The target is CsgB, the minor curli subunit of Escherichia coli.

Target sequence: ADRNRSHWSTSKTPSYTKSVSWQHHQSSFNQAAIIGQAGTNNSAQLRQGGSKLLAVVAQEGSSNRAKIDQTGDYNLAYIDQAGSANDASISQGAYGNTAMIIQKDSGNKANITQYGTQKTAIVVQRQSQMAIRVTQR

Starting nanobody, numbered sequentially along the chain: QVQLQESGGGLVQPGGSLRLSCAASGTISIVSTMGWYRQAPGKERELVASIYPLGVTDYAESVEGRFTISRDNVKNTLYLQMNSLKPEDTAMYYCRDKFRDSWGQGTQVTVSS

Modelled complex:
């Protein structure tokens, strides 16, 4: 099986940073953060406190901001921003939660907060200047 | 390293259909965004369709309602079903694994009478 070597980073300057190590043996997998940034002034902030957590951020374009804050166990967070000045935030606790934010175009804002267990929230913003806040208890 | 190989292109008349396949030599991650792109002569490569984790899909306006992206995780294969083809769909079509920033070599689709 292929093992992808990677390093990940947060960048606020013109650069492409590719950090990947998506595949882990199940027995060794605790926390994984995969961040890909292309373009300028994109910012990603990730915090993981717990086990069996996966956070993915893919940013293409400019001035996109992503924040993932995961606690608890077995939580999955995914942010995909393709455009400019999009703002996405995911906060997850407890366990078994899945959150996904997909933002295209510009100026979109999305916030998902999951307090409960086994919750799923998917936000897709395909146009400009859309805003949504999702809270699941 | 994952290598992607497209197939299924060819010559077809306007109004016809083709199904493109993209076979991966390694495991495609279920959490990776996969996509089909196309490049016509003299044009920049453009996104045609994306499939995100959990089966969320998105399409370029020019193909909405005519093309369908799908993936088969057992066969490790991405598909693009193209219906009601128009001459404007003529292009080299590429699949992409966004996580690995991996591209296939392309398959030519030509829509001509």
């Amino acid at each position: 099986a292929d093992r992808n070597r990677s390093h990940w980073s947060t960048s606020k300057t013109p650069s492409y940073t590719k950090s990947v190590s998506w595949q882990h043996h199940q027995s060794s997998f605790n926390q994984a953060a995969i961040i890909g940034q292309a373009g300028t002034n994109n910012s990603a902030q990730l915090r993981q406190g717990g086990s069996k957590l996966l956070a993915v951020v893919a940013q293409e374009g400019s001035s996109n901001r992503a924040k993932i804050d995961q606690t608890g166990d077995y939580n999955l967070a995914y942010i995909d921003q393709a455009g400019s000045a999009n703002d996405a935030s995911i906060s997850q606790g407890a366990y078994g939660n899945t959150a996904m934010i997909i933002q295209k175009d510009s100026g979109n804002k999305a916030n998902i907060t999951q307090y409960g267990t086994q919750k799923t929230a998917i936000v897709v913003q395909r146009q400009s200047q859309m805003a949504i806040r999702v809270t699941q208890r | 390293q994952v290598q992607l190989q497209e197939s299924g292109g060819g010559l077809v008349q306007p109004g016809g259909s083709l199904r493109l396949s993209c076979a991966a030599s390694g495991t495609i991650s279920i959490v990776s965004t996969m996509g089909w792109y196309r490049q016509a002569p003299g044009k920049e490569r453009e996104l045609v369709a994306s499939i995100y984790p959990l089966g969320v899909t998105d399409y370029a306006e020019s193909v909405e309602g005519r093309f369908t992206i799908s993936r088969d995780n057992v066969k490790n294969t991405l598909y693009l079903q193209m219906n009601s083809l128009k001459p404007e769909d003529t292009a080299m079509y590429y699949c992409r694994d966004k996580f690995r920033d991996s591209w296939g070599q392309g398959t030519q689709v030509t829509v001509s009478s």

All structures and binding outcomes here are computed predictions, not experimental measurements.

## Trial 1: Exchanging charged residues

Predicted affinity for S29A+D58A+R96M+R100E shows a large decline from the starting design. Binder D58 in CDR2 forms salt bridges with target K104 and R126, and binder R96 in CDR3 pairs with target E60. Alanine and methionine cannot replace these charges, which probably explains why no reliable pose emerges, since binder S29 and R100 have no stable contacts to lose.

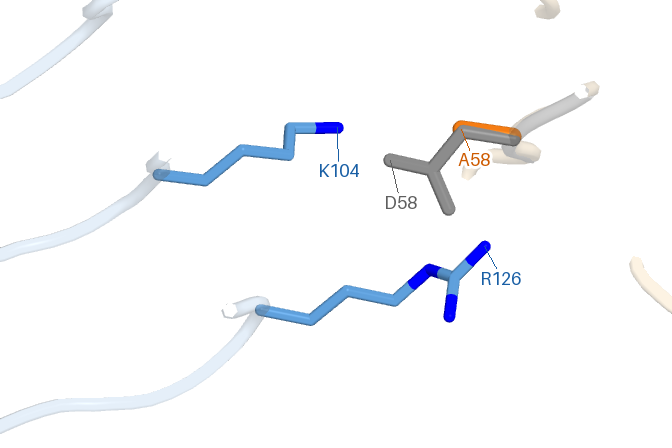
Binder D58A, overlaid on the parent pose, with the old side chain gray, the new one orange and target K104 and R126 blue. Only one of the repeated predictions is pictured each time, with dashes for its possible hydrogen bonds; the text counts only contacts that most of the models share.

## Trial 2: Polar positions in all three loops

In this binder, S29Y+T33N+D58S+K98D is predicted to impair binding severely. In the parent sequence, T33 hydrogen-bonds to target Y78, and K98 bridges target E60 and D80. The variant cannot be placed with confidence, but an aspartate facing two carboxylates should be repelled, and serine also gives up the charge of binder D58.

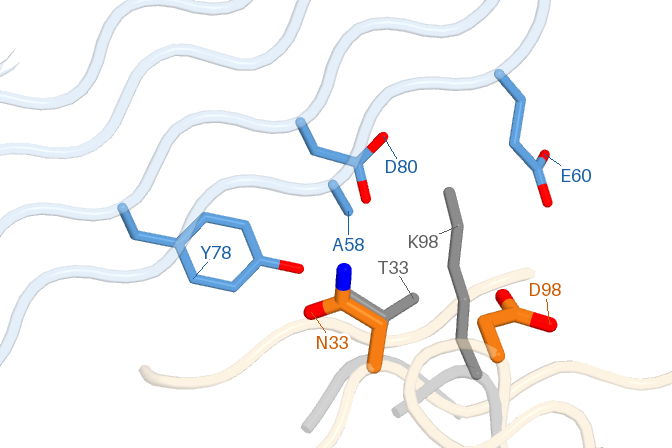
Binder K98D+T33N, overlaid on the parent pose near target E60, Y78 and D80.

## Trial 3: Positions 58 and 99

D58S+F99E is expected to weaken binding. Binder S58 only grazes target K104 and R126. Binder F99 rests against target W22 and I34, whereas glutamate keeps only I34 and brings a charge that likely suits this hydrophobic surface poorly. The binder shifts, and a new contact between its T27 and target Q23 apparently fails to compensate.

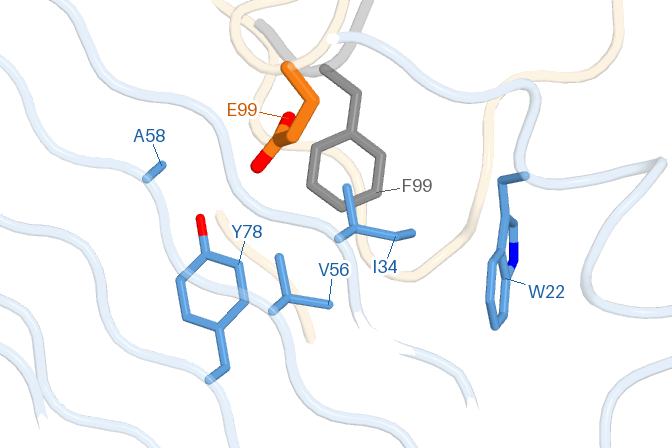
Binder F99E beside target W22, I34, V56 and A58.

## Trial 4: Positions 33 and 52

Following T33S+Y52I, the target is predicted to be bound far worse than by the parent sequence. Binder Y52 lies against target D80 and I102, and a branched isoleucine may not cover the same surface as a flat ring. Serine retains a hydroxyl for target Y78, but without a trustworthy pose we cannot tell whether that bond survives.

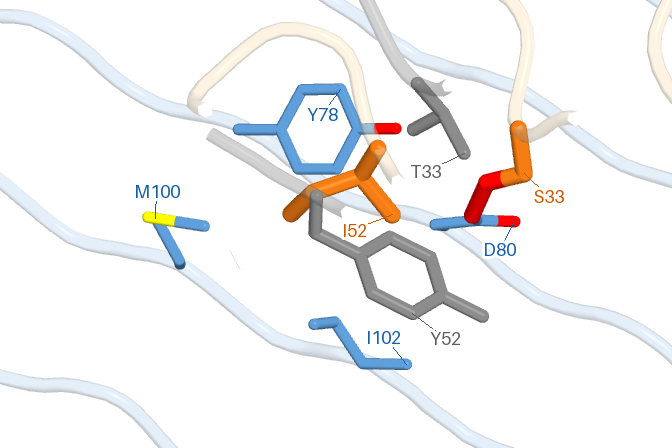
Binder Y52I+T33S with target Y78, D80, M100 and I102.

## Trial 5: Glycine and isoleucine

Modelled affinity for S29G+L54I declines from the parent sequence. Binder L54 touches target M100 and I122; isoleucine keeps I122 but trades M100 for T98 as the pose moves. Side-chain shape may therefore matter alongside hydrophobicity. Binder position 29 makes no lasting contact either way, although glycine could loosen CDR1.

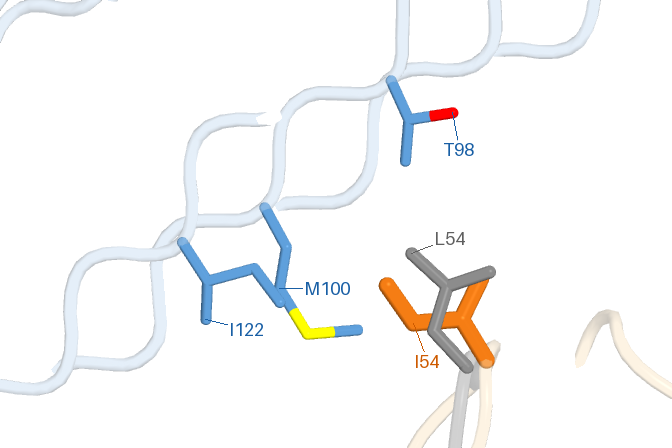
Binder L54I with target T98, M100 and I122.

## Trial 6: Two aromatic positions

When introduced into this binder, Y52F+F99L improves predicted binding. Binder F52 keeps the tyrosine's contacts with target D80 and I102. Binder L99 leaves target W22 and settles against I34, V56 and A58, an aliphatic patch that plausibly suits leucine. The pose adjusts, with binder K98 losing target E60 and leaning on D80. The contacts point toward the leucine, but neither substitution is tested alone. Both enter the parent sequence.

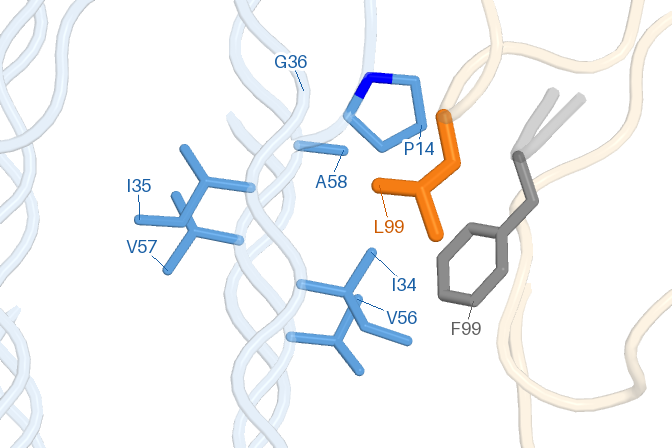
Binder F99L with target I34, G36, V56 and A58.

## Trial 7: Packing and charge

V31A+L54F+D58S+K98D is expected to weaken binding greatly. In the parent sequence, V31 touches target V56 and L54 touches target M100; the first shrinks and the second grows. The charges that pair binder D58 with target K104 and R126, and binder K98 with target D80, are removed and reversed, respectively. Any of these could explain the absence of a dependable pose.

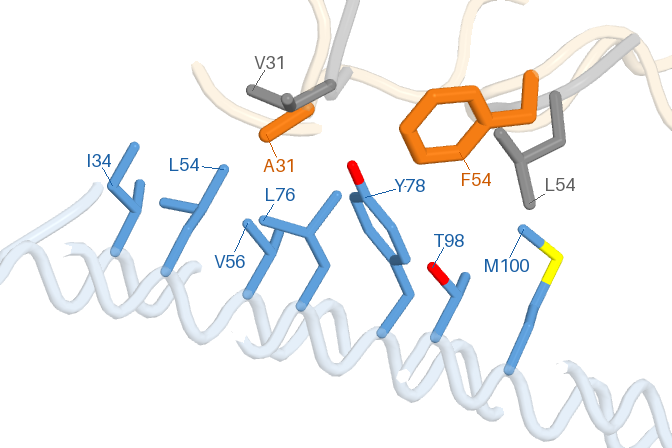
Binder L54F+V31A, overlaid on the parent pose near target V56, Y78 and M100.

## Trial 8: CDR2 and CDR3

Following V56R+Y59I+L99V+D101N, the target is predicted to be bound less well than by the parent sequence. Binder V56 sits against target I102, whereas arginine reaches V124 and puts a positive charge near target R126, which presumably repels it. Binder T57 loses its backbone hydrogen bond to R126. The shorter binder V99 merely skims the aliphatic patch, N101 brushes target A38, and I59 makes no stable contact.

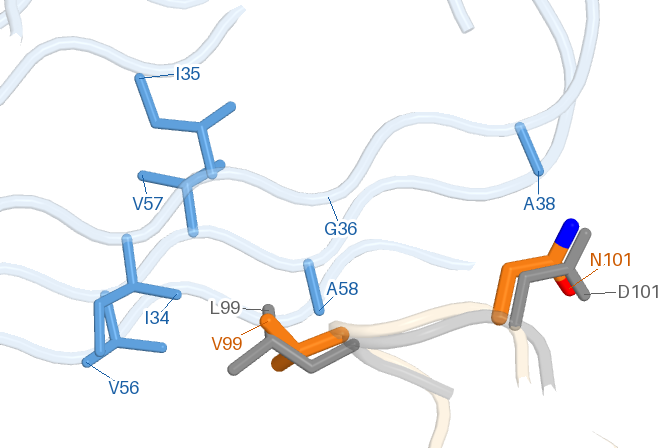
Binder L99V+D101N with target I34, G36, A38, V56 and A58.

## Trial 9: Within CDR2

Computed affinity for L54N+D58E falls far below that of the parent sequence. Asparagine puts a polar amide where binder L54 meets target M100. Glutamate preserves the charge facing target K104 and R126, but its extra length may spoil the geometry. The pose is too uncertain to separate these possibilities.

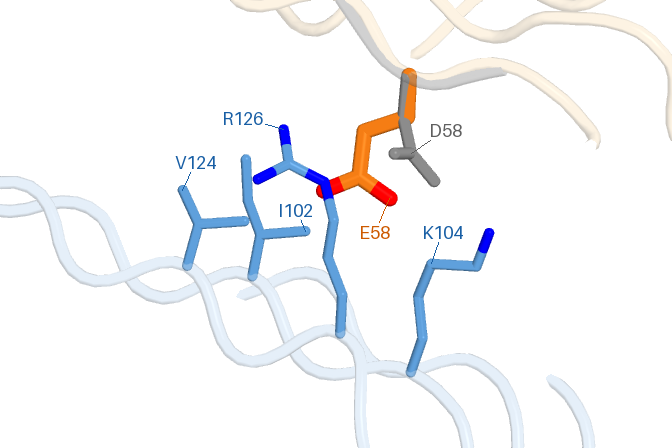
Binder D58E, overlaid on the parent pose near target K104 and R126.

## Trial 10: Positions 58 and 100

In this binder, D58L+R100Y impairs predicted binding. Binder L58 lies against target V124 and R126, which seems a poor exchange for two salt bridges. Binder T57 also loses its backbone bond to target R126, and binder L99 loses target V56. The new Y100, like the arginine it replaces, finds no consistent partner.

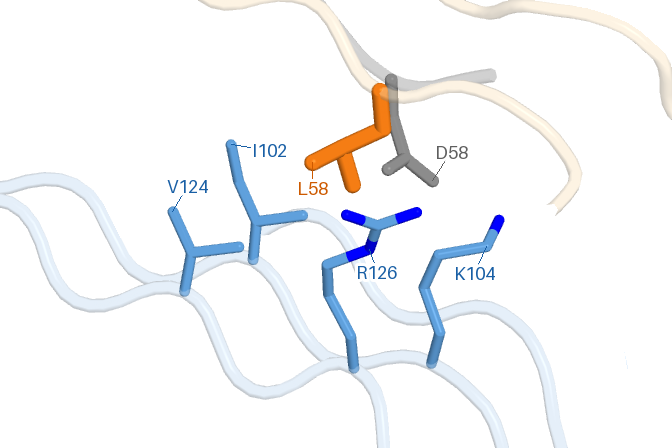
Binder D58L with target K104, V124 and R126.

## Trial 11: Rings and an amide

V31P+F52Y+L54Q+K98H is expected to weaken binding sharply. Binder H98 hydrogen-bonds to target E60 and D80, but a mostly neutral histidine probably replaces lysine's salt bridge poorly. Binder P31 contacts target L54 instead of V56, while binder Y52 and Q54 keep their predecessors' partners. The shifted pose even adds contacts, from binder I30 to target I34 and from the binder T33 backbone to target Y78, so contacts alone do not explain so large a loss.

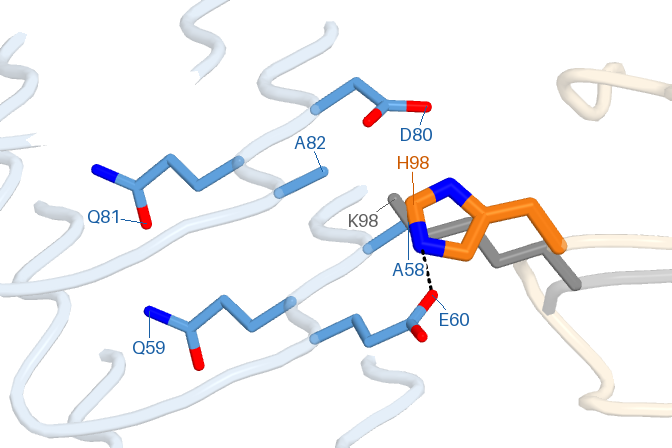
Binder K98H with target E60, D80 and Q81.

## Trial 12: Four positions across the loops

Following S29Q+F52Y+K98R+R100F, the target is predicted to be bound better than by the parent sequence. Binder R98 bridges both target E60 and D80, where lysine paired only with D80; the broad guanidinium group is well shaped for this. Binder F100 lies against target V20 and W22, a hydrophobic surface that R100 did not engage. These are the likeliest contributors, though neither is isolated, since binder Y52 keeps the same partners and Q29 has no stable one. All four join the parent sequence.

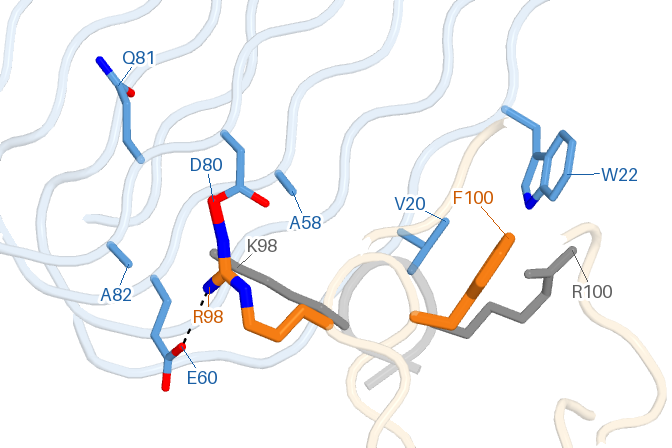
Binder K98R+R100F with target V20, W22, E60 and D80.

## Trial 13: Position 33 and CDR3

Predicted affinity for T33L+R98F+F100Y+D101S drops steeply from the parent sequence. Leucine cannot make the hydrogen bonds that binder T33 now forms with target Y78 and D80, nor can phenylalanine pair with target E60 and D80. Stranding these polar groups may be why no convincing pose forms. Packing by binder F100 against target V20 and W22, and by binder D101 against target K18, could also suffer.

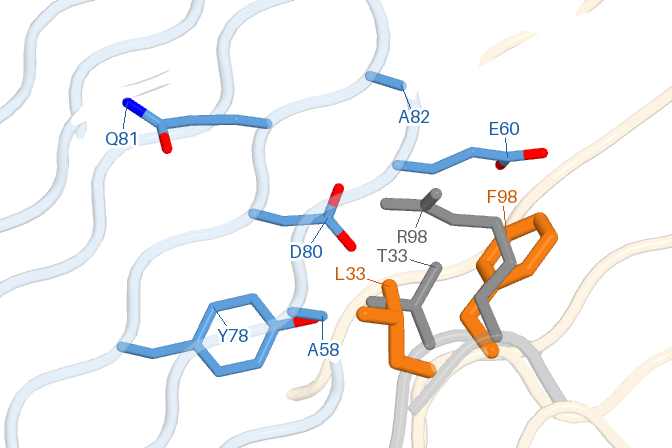
Binder R98F+T33L, overlaid on the parent pose near target E60, Y78 and D80.

## Trial 14: Position 58 and CDR3

When introduced into this binder, D58E+R96Q+R98K+L99F greatly impairs modelled binding. Glutamine removes the charge that binder R96 offers target E60, and glutamate lengthens the acid facing target K104 and R126. The other two restore starting residues, potentially altering the fit to target E60 and D80 and to the aliphatic patch. With the pose unresolved, the cause remains open.

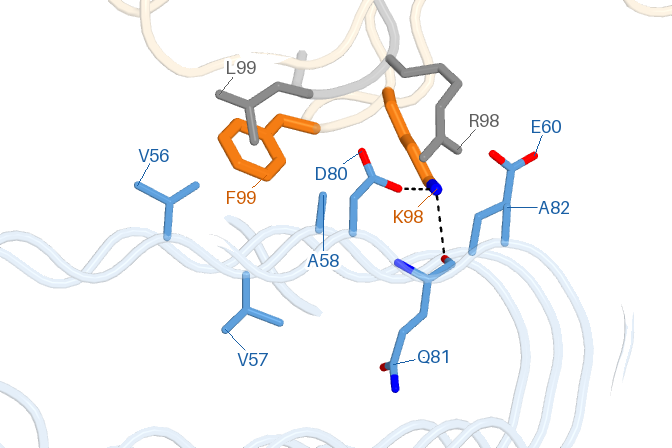
Binder L99F+R98K with target V56, A58, E60 and D80.

## Trial 15: Larger polar side chains

T33Q+R96Y+L99R+D101E is expected to weaken binding drastically. In a shifted pose, binder Q33 only brushes target Y78 and D80, Y96 loses target E60, and E101 loses target K18. Binder R99 retains just a glancing contact with target I34, consistent with a patch that disfavors charge. Binder V56 gains target V124, apparently too little to offset these losses.

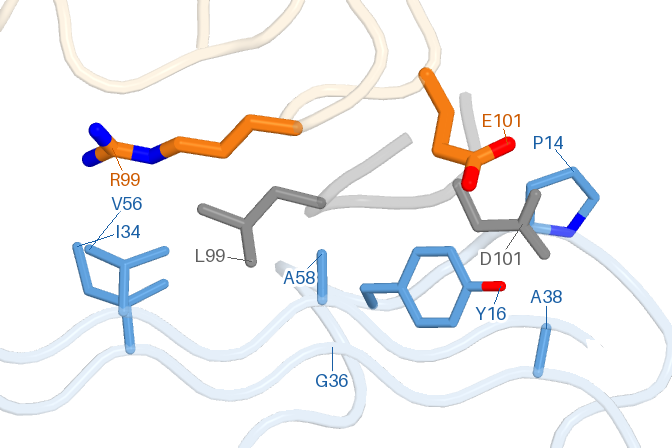
Binder L99R+D101E with target I34, A38, V56 and A58.

## What CsgB wants from a binder

The best design comes from trial 12 and is predicted to bind far better than the start, with a confidently modelled interface. It carries S29Q+K98R+F99L+R100F, position 52 having returned to tyrosine.

Final sequence: QVQLQESGGGLVQPGGSLRLSCAASGTIQIVSTMGWYRQAPGKERELVASIYPLGVTDYAESVEGRFTISRDNVKNTLYLQMNSLKPEDTAMYYCRDRLFDSWGQGTQVTVSS

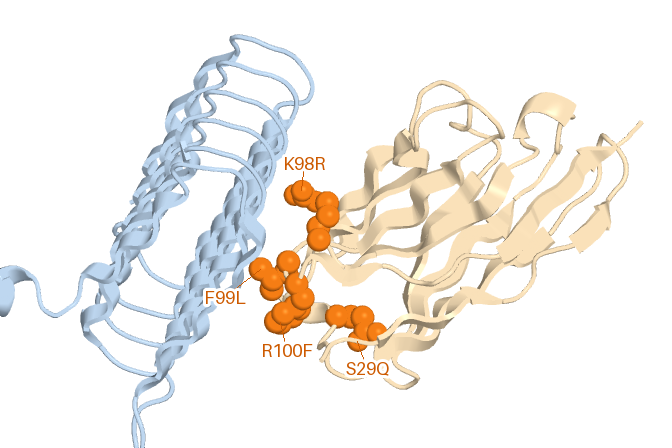
The final complex, with the target pale blue, the binder pale orange and side chains that differ from the start as orange spheres.

The predictions favor matched charges on the target's strands and adjoining loop: aspartate at binder position 58 for target K104 and R126, arginine at 96 for target E60, and arginine at 98 for both E60 and D80. Binder T33 adds hydrogen bonds to target Y78 and D80.

They also favor closely fitted hydrophobic groups. Binder L99 covers target I34, V56 and A58, and binder F100 covers target V20 and W22. In CDR2, an aromatic ring at 52, together with P53, L54 and V56, covers target Y78, M100, I102 and I122.

The predictions disfavor replacing binder D58, even with glutamate, losing the positive charge at 96 or 98, placing charge at 56 or 99, and reshaping binder L54. Because every trial combines substitutions, each of these preferences remains an inference.